Researcher: The target is an acylphosphatase from an unclassified Bacteroidota bacterium, and the site is mainly a helix and the loop after it. The binder is an antibody Fv, numbered sequentially along each chain.

Target: MNSVSRVRIVITGNAQRVGFRHRAFQAAVALGITGKAMYVDQSLVIEAEGNDSDLGMFISWCHKGPAGSVIDNIEVVAIEKLHSKSFDIVSGVLAAKPLVTINV

Starting binder: VH: QVQLLQSGAELVRPGSSVKISCKASGYTFTDYDMHWVKQRPGQGLEWIGQIRPADGNTHYNGNFRDKATLTADKSSSTAYMHLSSLTSEDSAVYFCAREDSSSYALDYWGQGTLVTVSA VL: DIQMTQSPASLSVSVGETVTITCRASENILKLLIWYQQKQGKSPQLLVYAADNLADGVPSRFSGSGSGTQYSLKINSLQSEDFGSYYCQHILTPPGTFGAGTKLEIK

Computed backbone of the complex, before any changes:
């Protein structure tokens, strides 16, 4: 019984300066993780999908970070599976949506 | 053969400090993270922190952030833990342990270093 | 921090019996659960990683199981060399906390 899960991981720190997105791609391929990685403003946003233990190892890898990384914060949230077939790098740096005042 | 050889037992006074060494052999020191674990007499295991020798990156248990400092010397393949402001609560056996890069488990452990803090 | 609740704290059993030790994590640890054995006066030794994989050289009478927040270590046909203490650890996020341990004693 292979339970498959998907998470969104949001990492703040010096991710862009250390090539964290590309390193995450390499780690994902090695672990059989699918999804995508993108830079959004000052954050690295990763969606990762895989079986439990492989996904856990990927999350653990993110907490350690690649060589030279400084991680200020990591948030991991379960999200709905998309049955992704590959792990993709989204090129460039995306802008986050404008902030609105909300209570959450 | 993978070995982690720790420095010898320490008998120290309250308020002092101690530095424990963990010399690695039989593997490439910079390829594996090193962890430190505390065990008070008759008690269980308590995780202190970890260091990546390749770049000095560290993570600490919050309970030890003001107590322990982890360093590594790549040239001598030796990890160190410095314990400061010692009290009787710091009397324990301290282990170093290697994290396996495939399983992330602590697959090889040092023999332990007994630290005794007495007035 | 993720808390690990291990039970029982101690267990008195005879050679040949089957025992089960449990660990509950305070949140889903995605099978990143490790079991160690520590014989009195010795360093801990790895038994099981990723919840259900036996480390090299570990006898097949040991088995790990579980997912999510609930995990178990089972010892079939207990041998005299199996007495000692057992600890679980999660490694999903720092700090990688240990359970309080289970002391396995001869009845």
């Amino acid at each position: 019984m292979n339970s498959v899960s998907r998470v969104r991981i949001v990492i703040t720190g010096n991710a862009q300066r250390v090539g964290f997105r590309h390193r995450a791609f390499q780690a994902a391929v090695a672990l059989g993780i699918t999804g995508k990685a993108m830079y959004v403003d000052q954050s690295l946003v990763i969606e990762a999908e895989g079986n439990d233990s492989d996904l856990g190892m990927f999350i653990s890898w993110c907490h350690k970070g690649p060589a030279g990384s400084v991680i200020d914060n990591i948030e991991v949230v379960a999200i709905e599976k998309l049955h992704s077939k590959s792990f993709d790098i989204v090129s460039g740096v995306l802008a986050a949506k404008p902030l609105v005042t909300i209570n959450v | 053969q993978v070995q982690l050889l720790q420095s010898g037992a320490e008998l120290v006074r309250p308020g002092s400090s101690v530095k424990i060494s963990c010399k690695a052999s039989g593997y490439t020191f910079t390829d594996y993270d090193m962890h430190w674990v505390k065990q008070r007499p008759g008690q269980g295991l308590e995780w202190i922190g970890q260091i990546r020798p390749a770049d000095g990156n560290t993570h600490y248990n919050g309970n030890f952030r003001d107590k322990a400092t982890l360093t590594a010397d790549k040239s001598s393949s030796t990890a160190y833990m410095h314990l400061s402001s010692l009290t009787s609560e710091d009397s324990a056996v301290y282990f170093c342990a290697r994290e396996d890069s495939s399983s992330y488990a602590l697959d090889y452990w040092g023999q332990g270093t007994l630290v005794t803090v007495s007035a | 921090d993720i808390q690990m609740t291990q039970s029982p704290a101690s267990l008195s059993v005879s050679v040949g019996e089957t025992v089960t030790i449990t660990c509950r994590a305070s949140e889903n640890i995605l099978k990143l659960l490790i079991w160690y054995q520590q014989k009195q006066g010795k360093s801990p030794q790895l038994l099981v990683y990723a919840a259900d994989n036996l480390a090299d050289g570990v006898p097949s009478r040991f088995s790990g199981s579980g997912s999510g927040t609930q995990y178990s270590l089972k010892i079939n046909s207990l041998q005299s060399e199996d007495f000692g203490s057992y600890y679980c650890q999660h490694i999903l996020t720092p700090p990688g906390t240990f359970g309080a341990g289970t002391k396995l004693e001869i009845k």

Modeller: All structures and binding effects here come from computation, not experiment. Initially, LC residues lie along the target helix from D52 to H63. HC Y104 rests against M57 and S60, HC E99 forms a salt bridge with K64, and HC R52 hydrogen-bonds to the G65 backbone.

Researcher: How does LC T93R compare with the starting binder in affinity?

Modeller: It is predicted to outperform it. Both side chains sit in CDR-L3 against target H63, so no new contact explains the gain, though arginine's length and charge may suit this spot. This mutant becomes the parent sequence.

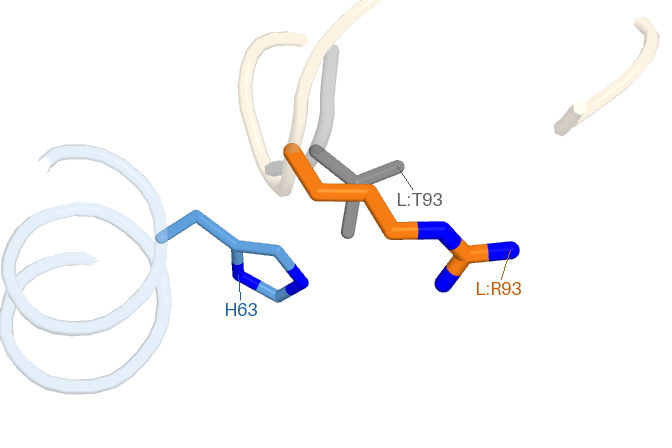
LC T93R beside target H63, with the old side chain gray, the new one orange and target residues blue. Only one of the repeated predictions is pictured each time, with dashes for its possible hydrogen bonds; the text follows the consensus of the predictions, so the two can differ.

Researcher: Does HC D55K compromise binding relative to the parent sequence?

Modeller: Yes, severely, the predictions say. This CDR-H2 aspartate only grazes target A67 and G68, yet with lysine the binder cannot be placed reliably. Positive charge may be unwelcome near HC R52 and target K64. The aspartate stays.

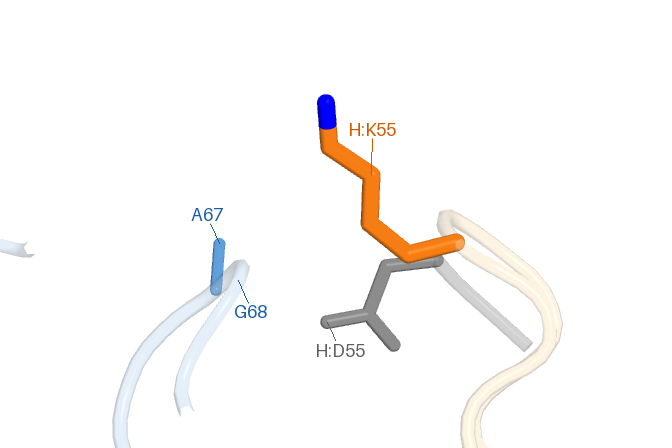
HC D55K laid onto the parent's pose, with target A67 and G68.

Researcher: I'm worried LC R93K might wreck binding. Should I be?

Modeller: No, it seems to leave predicted binding alone. Lysine meets target H63 as arginine does, suggesting that either long, positive side chain serves. The parent sequence keeps arginine.

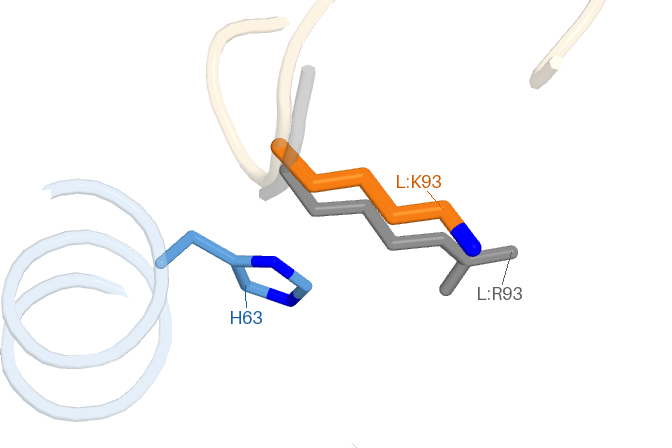
LC R93K beside target H63.

Researcher: Before I order LC L30F, does it hurt binding?

Modeller: No, it is expected to help. In CDR-L1, leucine touches target D52, L55 and G56. Phenylalanine gives up D52, keeps the others, and reaches I59 and the strand residue V7. The larger ring probably covers this hydrophobic patch better, and the edit is carried forward.

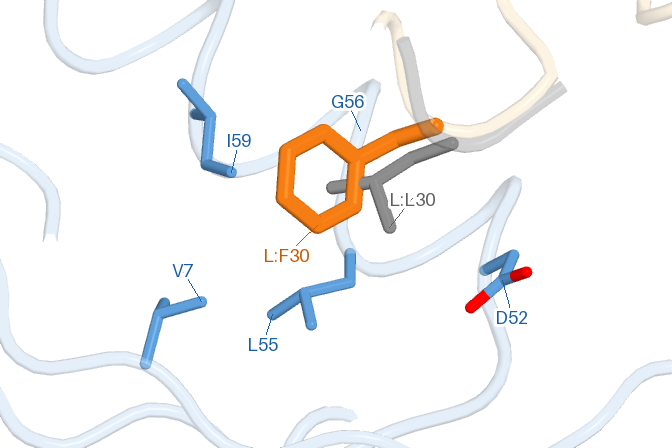
LC L30F with target V7, D52, L55, G56 and I59.

Researcher: Say we engineer in HC D55N and LC R93S together. Gain, loss or no real change?

Modeller: A predicted loss. Serine still touches target H63, while asparagine brushes A67 but no longer G68. HC R52 loses its hydrogen bond to the G65 backbone and lies near the like charge of target K64. Each edit removes a charge and either could be responsible; neither is kept.

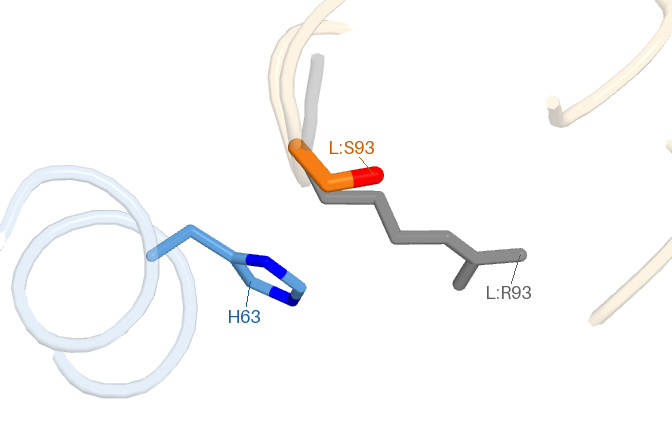
LC R93S beside target H63.

Researcher: Would you expect LC L92N to destabilise the complex?

Modeller: Yes, it is likely to be greatly destabilised. This CDR-L3 leucine lies against target G56 and I59, and with asparagine no trustworthy arrangement emerges. Glycine leaves an open spot on the helix, which a nonpolar side chain presumably covers better than an amide. Leucine remains.

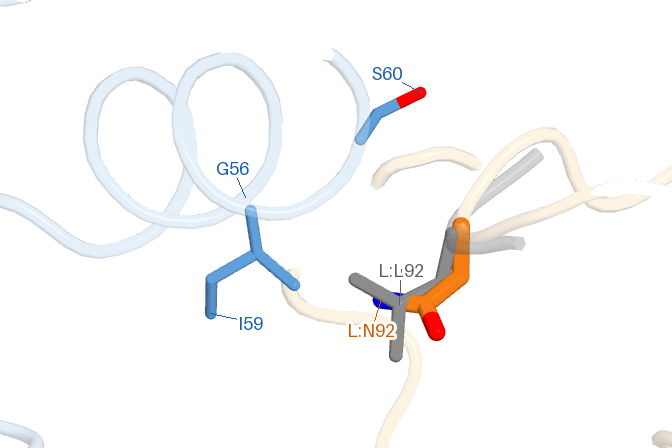
LC L92N with target G56, I59 and S60.

Researcher: How does LC R93L compare with the parent sequence?

Modeller: Its predicted affinity falls far short. Leucine keeps target H63 and adds I74, and HC D33 gains a salt bridge with K64, so the contacts do not explain the drop. The position may prefer a polar, ideally positive, side chain. We keep arginine.

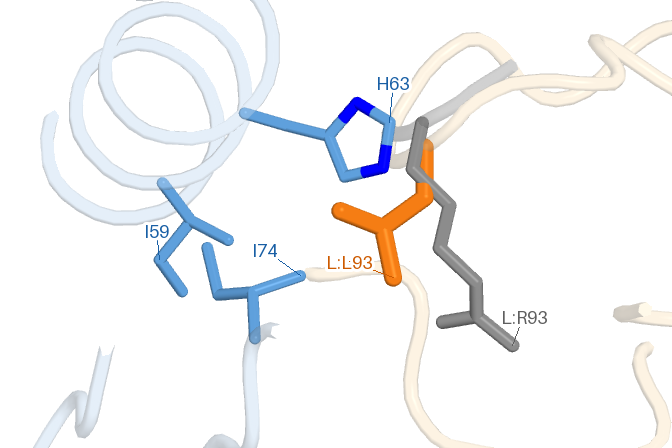
LC R93L with target I59, H63 and I74.

Researcher: Does LC L92Y compromise binding?

Modeller: Yes, it is predicted to. Tyrosine retains target I59 and adds a backbone hydrogen bond to S60, but loses leucine's contact with G56. The ring may be the wrong shape to nestle against the helix, so the parent sequence stands.

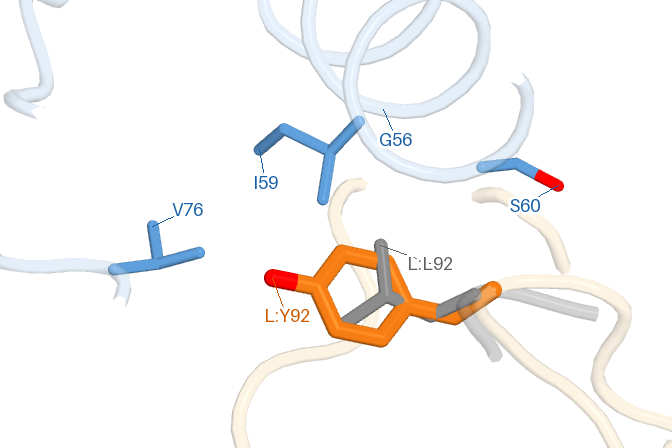
LC L92Y with target G56, I59, S60 and V76.

Researcher: Should I worry about HC N57Q combined with LC K31S?

Modeller: No, the pair should enhance modelled binding. In CDR-H2, asparagine only skims target K64 and S69, whereas the longer glutamine lies against K64 and hydrogen-bonds to its backbone. In CDR-L1, lysine's contact with target D52 gives way to serine's faint touch on D52 and S53. HC D33 also gains a salt bridge with K64. A better grip on K64 is a plausible cause, but neither edit can be credited alone. Both join the parent sequence.

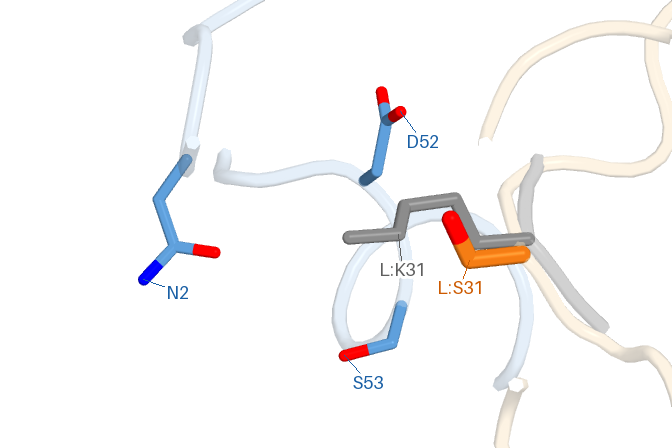
LC K31S with target N2, D52 and S53.

Researcher: Before LC P94K goes on the order sheet, does it hurt?

Modeller: Yes, predicted binding suffers badly. The CDR-L3 proline sits against target H63, which lysine hardly reaches, and the binder shifts. HC Q57 leaves target K64 for S69, V70 and I71, and HC R52 loses its bond to G65. Proline's rigidity may hold the loop in place, and it stays.

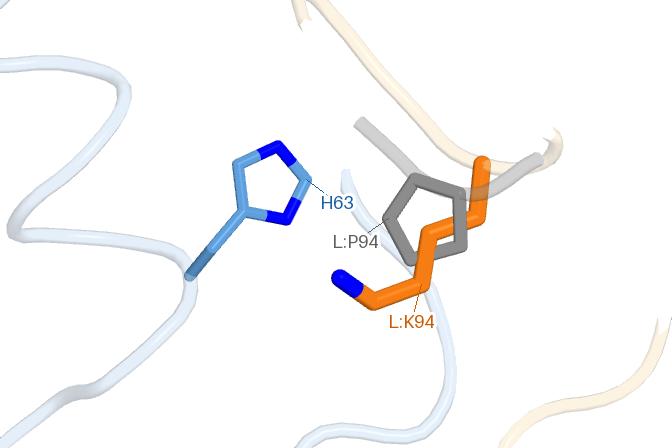
LC P94K beside target H63, with the old binder laid onto the new pose.

Researcher: Say we introduce HC D55Y. Gain, loss or no real change?

Modeller: A computed loss. In the current parent sequence, the aspartate hydrogen-bonds to the target G68 backbone. Tyrosine trades that for contact with A67, while HC Q57 no longer rests against K64, nor LC P94 against H63. A small acidic group seems to fit this loop better, so the edit is dropped.

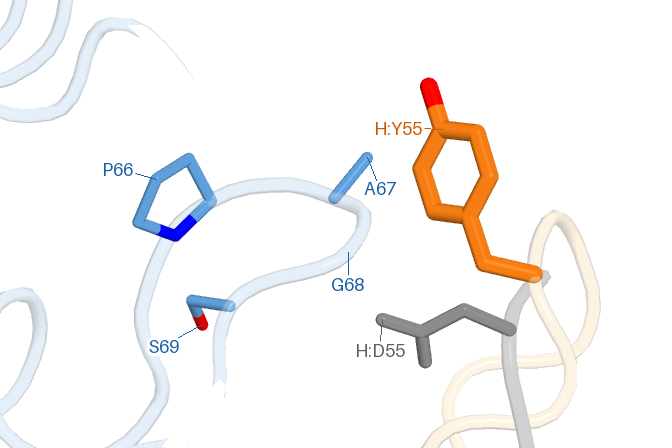
HC D55Y with target P66, A67, G68 and S69.

Researcher: Would you expect LC F30Y to destabilise the complex?

Modeller: No, stability likely stays about the same. Either ring covers target V7, L55, G56 and I59, although LC P94 loses contact with H63 in this mutant. The hydroxyl appears to add little, and phenylalanine stays.

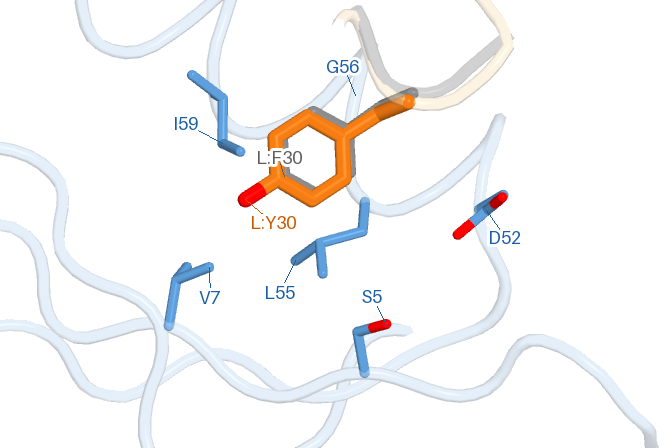
LC F30Y with target S5, V7, D52, L55, G56 and I59.

Researcher: How does HC Y104F compare in affinity?

Modeller: It is predicted to match the parent sequence closely. Both rings reach from CDR-H3 to target M57 and S60, which suggests the hydroxyl is dispensable. Tyrosine is retained.

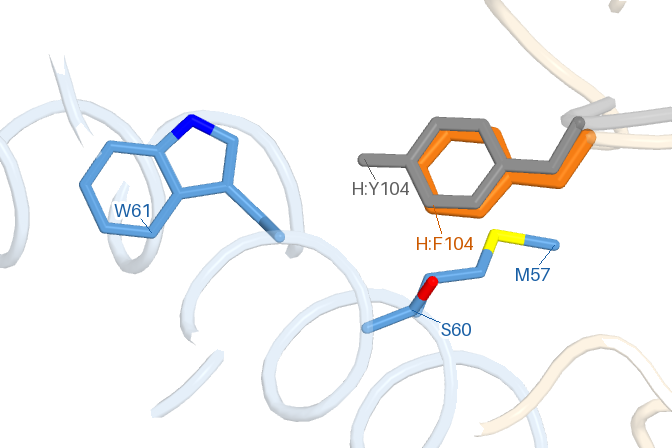
HC Y104F with target M57, S60 and W61.

Researcher: Does HC Y104D compromise binding?

Modeller: Yes, heavily, in the prediction. Aspartate hydrogen-bonds to target S60 and forms a salt bridge with K64, but abandons M57. The binder moves, and despite new contacts from LC L32 and L92, it loses the HC D33 salt bridge and the hydrogen bonds from HC R52 to G65 and HC Q57 to K64. The ring probably anchors the arrangement, so the parent sequence is unchanged.

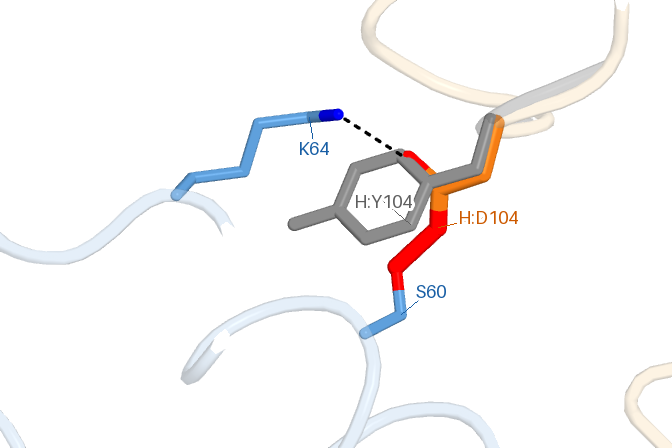
HC Y104D with target S60 and K64, with the old binder laid onto the new pose.

Researcher: Should I worry about HC D33N together with LC F30Y?

Modeller: Yes, binding is predicted to worsen. In CDR-H1, asparagine replaces the salt bridge to target K64 with a glancing contact. Tyrosine covers the same patch as phenylalanine, while HC Q57 no longer rests against K64, nor LC P94 against H63. Since LC F30Y alone is about neutral, the lost charge is the likelier cause. Neither edit is kept.

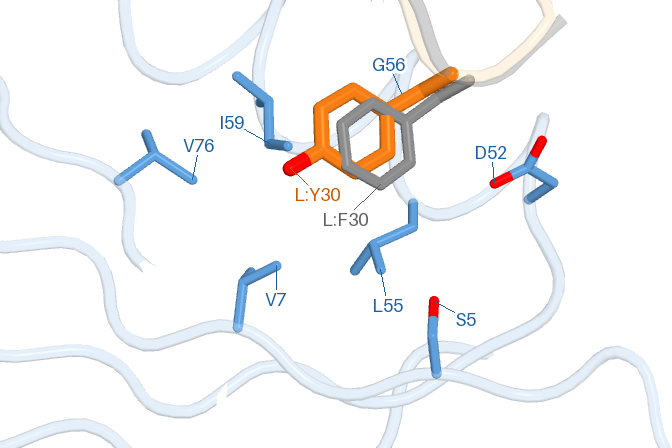
LC F30Y with target S5, V7, D52, L55, G56, I59 and V76.

Researcher: Which design is best overall?

Modeller: The one carrying HC N57Q with LC L30F, K31S and T93R. Its modelled interface is confident, and it is predicted to bind far better than the start.

Final binder: VH: QVQLLQSGAELVRPGSSVKISCKASGYTFTDYDMHWVKQRPGQGLEWIGQIRPADGQTHYNGNFRDKATLTADKSSSTAYMHLSSLTSEDSAVYFCAREDSSSYALDYWGQGTLVTVSA VL: DIQMTQSPASLSVSVGETVTITCRASENIFSLLIWYQQKQGKSPQLLVYAADNLADGVPSRFSGSGSGTQYSLKINSLQSEDFGSYYCQHILRPPGTFGAGTKLEIK

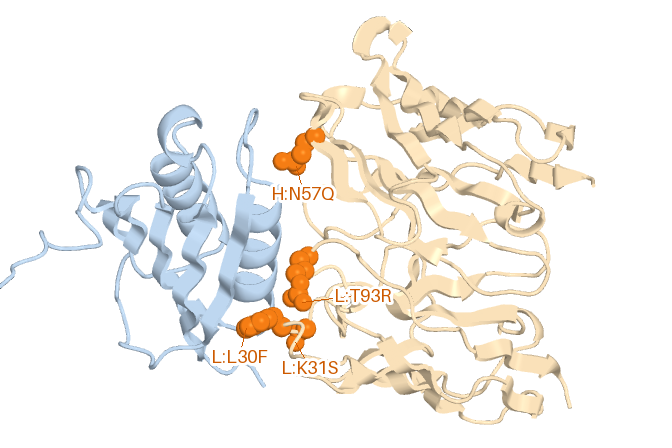
The final complex, with the target pale blue, the binder pale orange and side chains differing from the start as orange spheres.

Researcher: What does this target want from a binder?

Modeller: Along the helix, the predictions favor nonpolar cover: an aromatic ring at LC 30 over target V7, L55, G56 and I59, leucine at LC 92 against G56 and I59, and a ring at HC 104 over M57 and S60. Beside target H63, they favor arginine or lysine at LC 93 and proline at LC 94.

Around target K64 and the following loop, they favor polar partners. HC D33 and E99 supply salt bridges, while HC R52, D55 and Q57 hydrogen-bond to the target backbone, though E99 and R52 are never varied and Q57 arrives only as part of a pair.

They argue against lysine or tyrosine at HC 55, asparagine or tyrosine at LC 92, leucine at LC 93, lysine at LC 94, aspartate at HC 104 and, probably, removing the charge at HC 33. A new polar bond does not necessarily repay the loss of a well-fitting hydrophobic contact.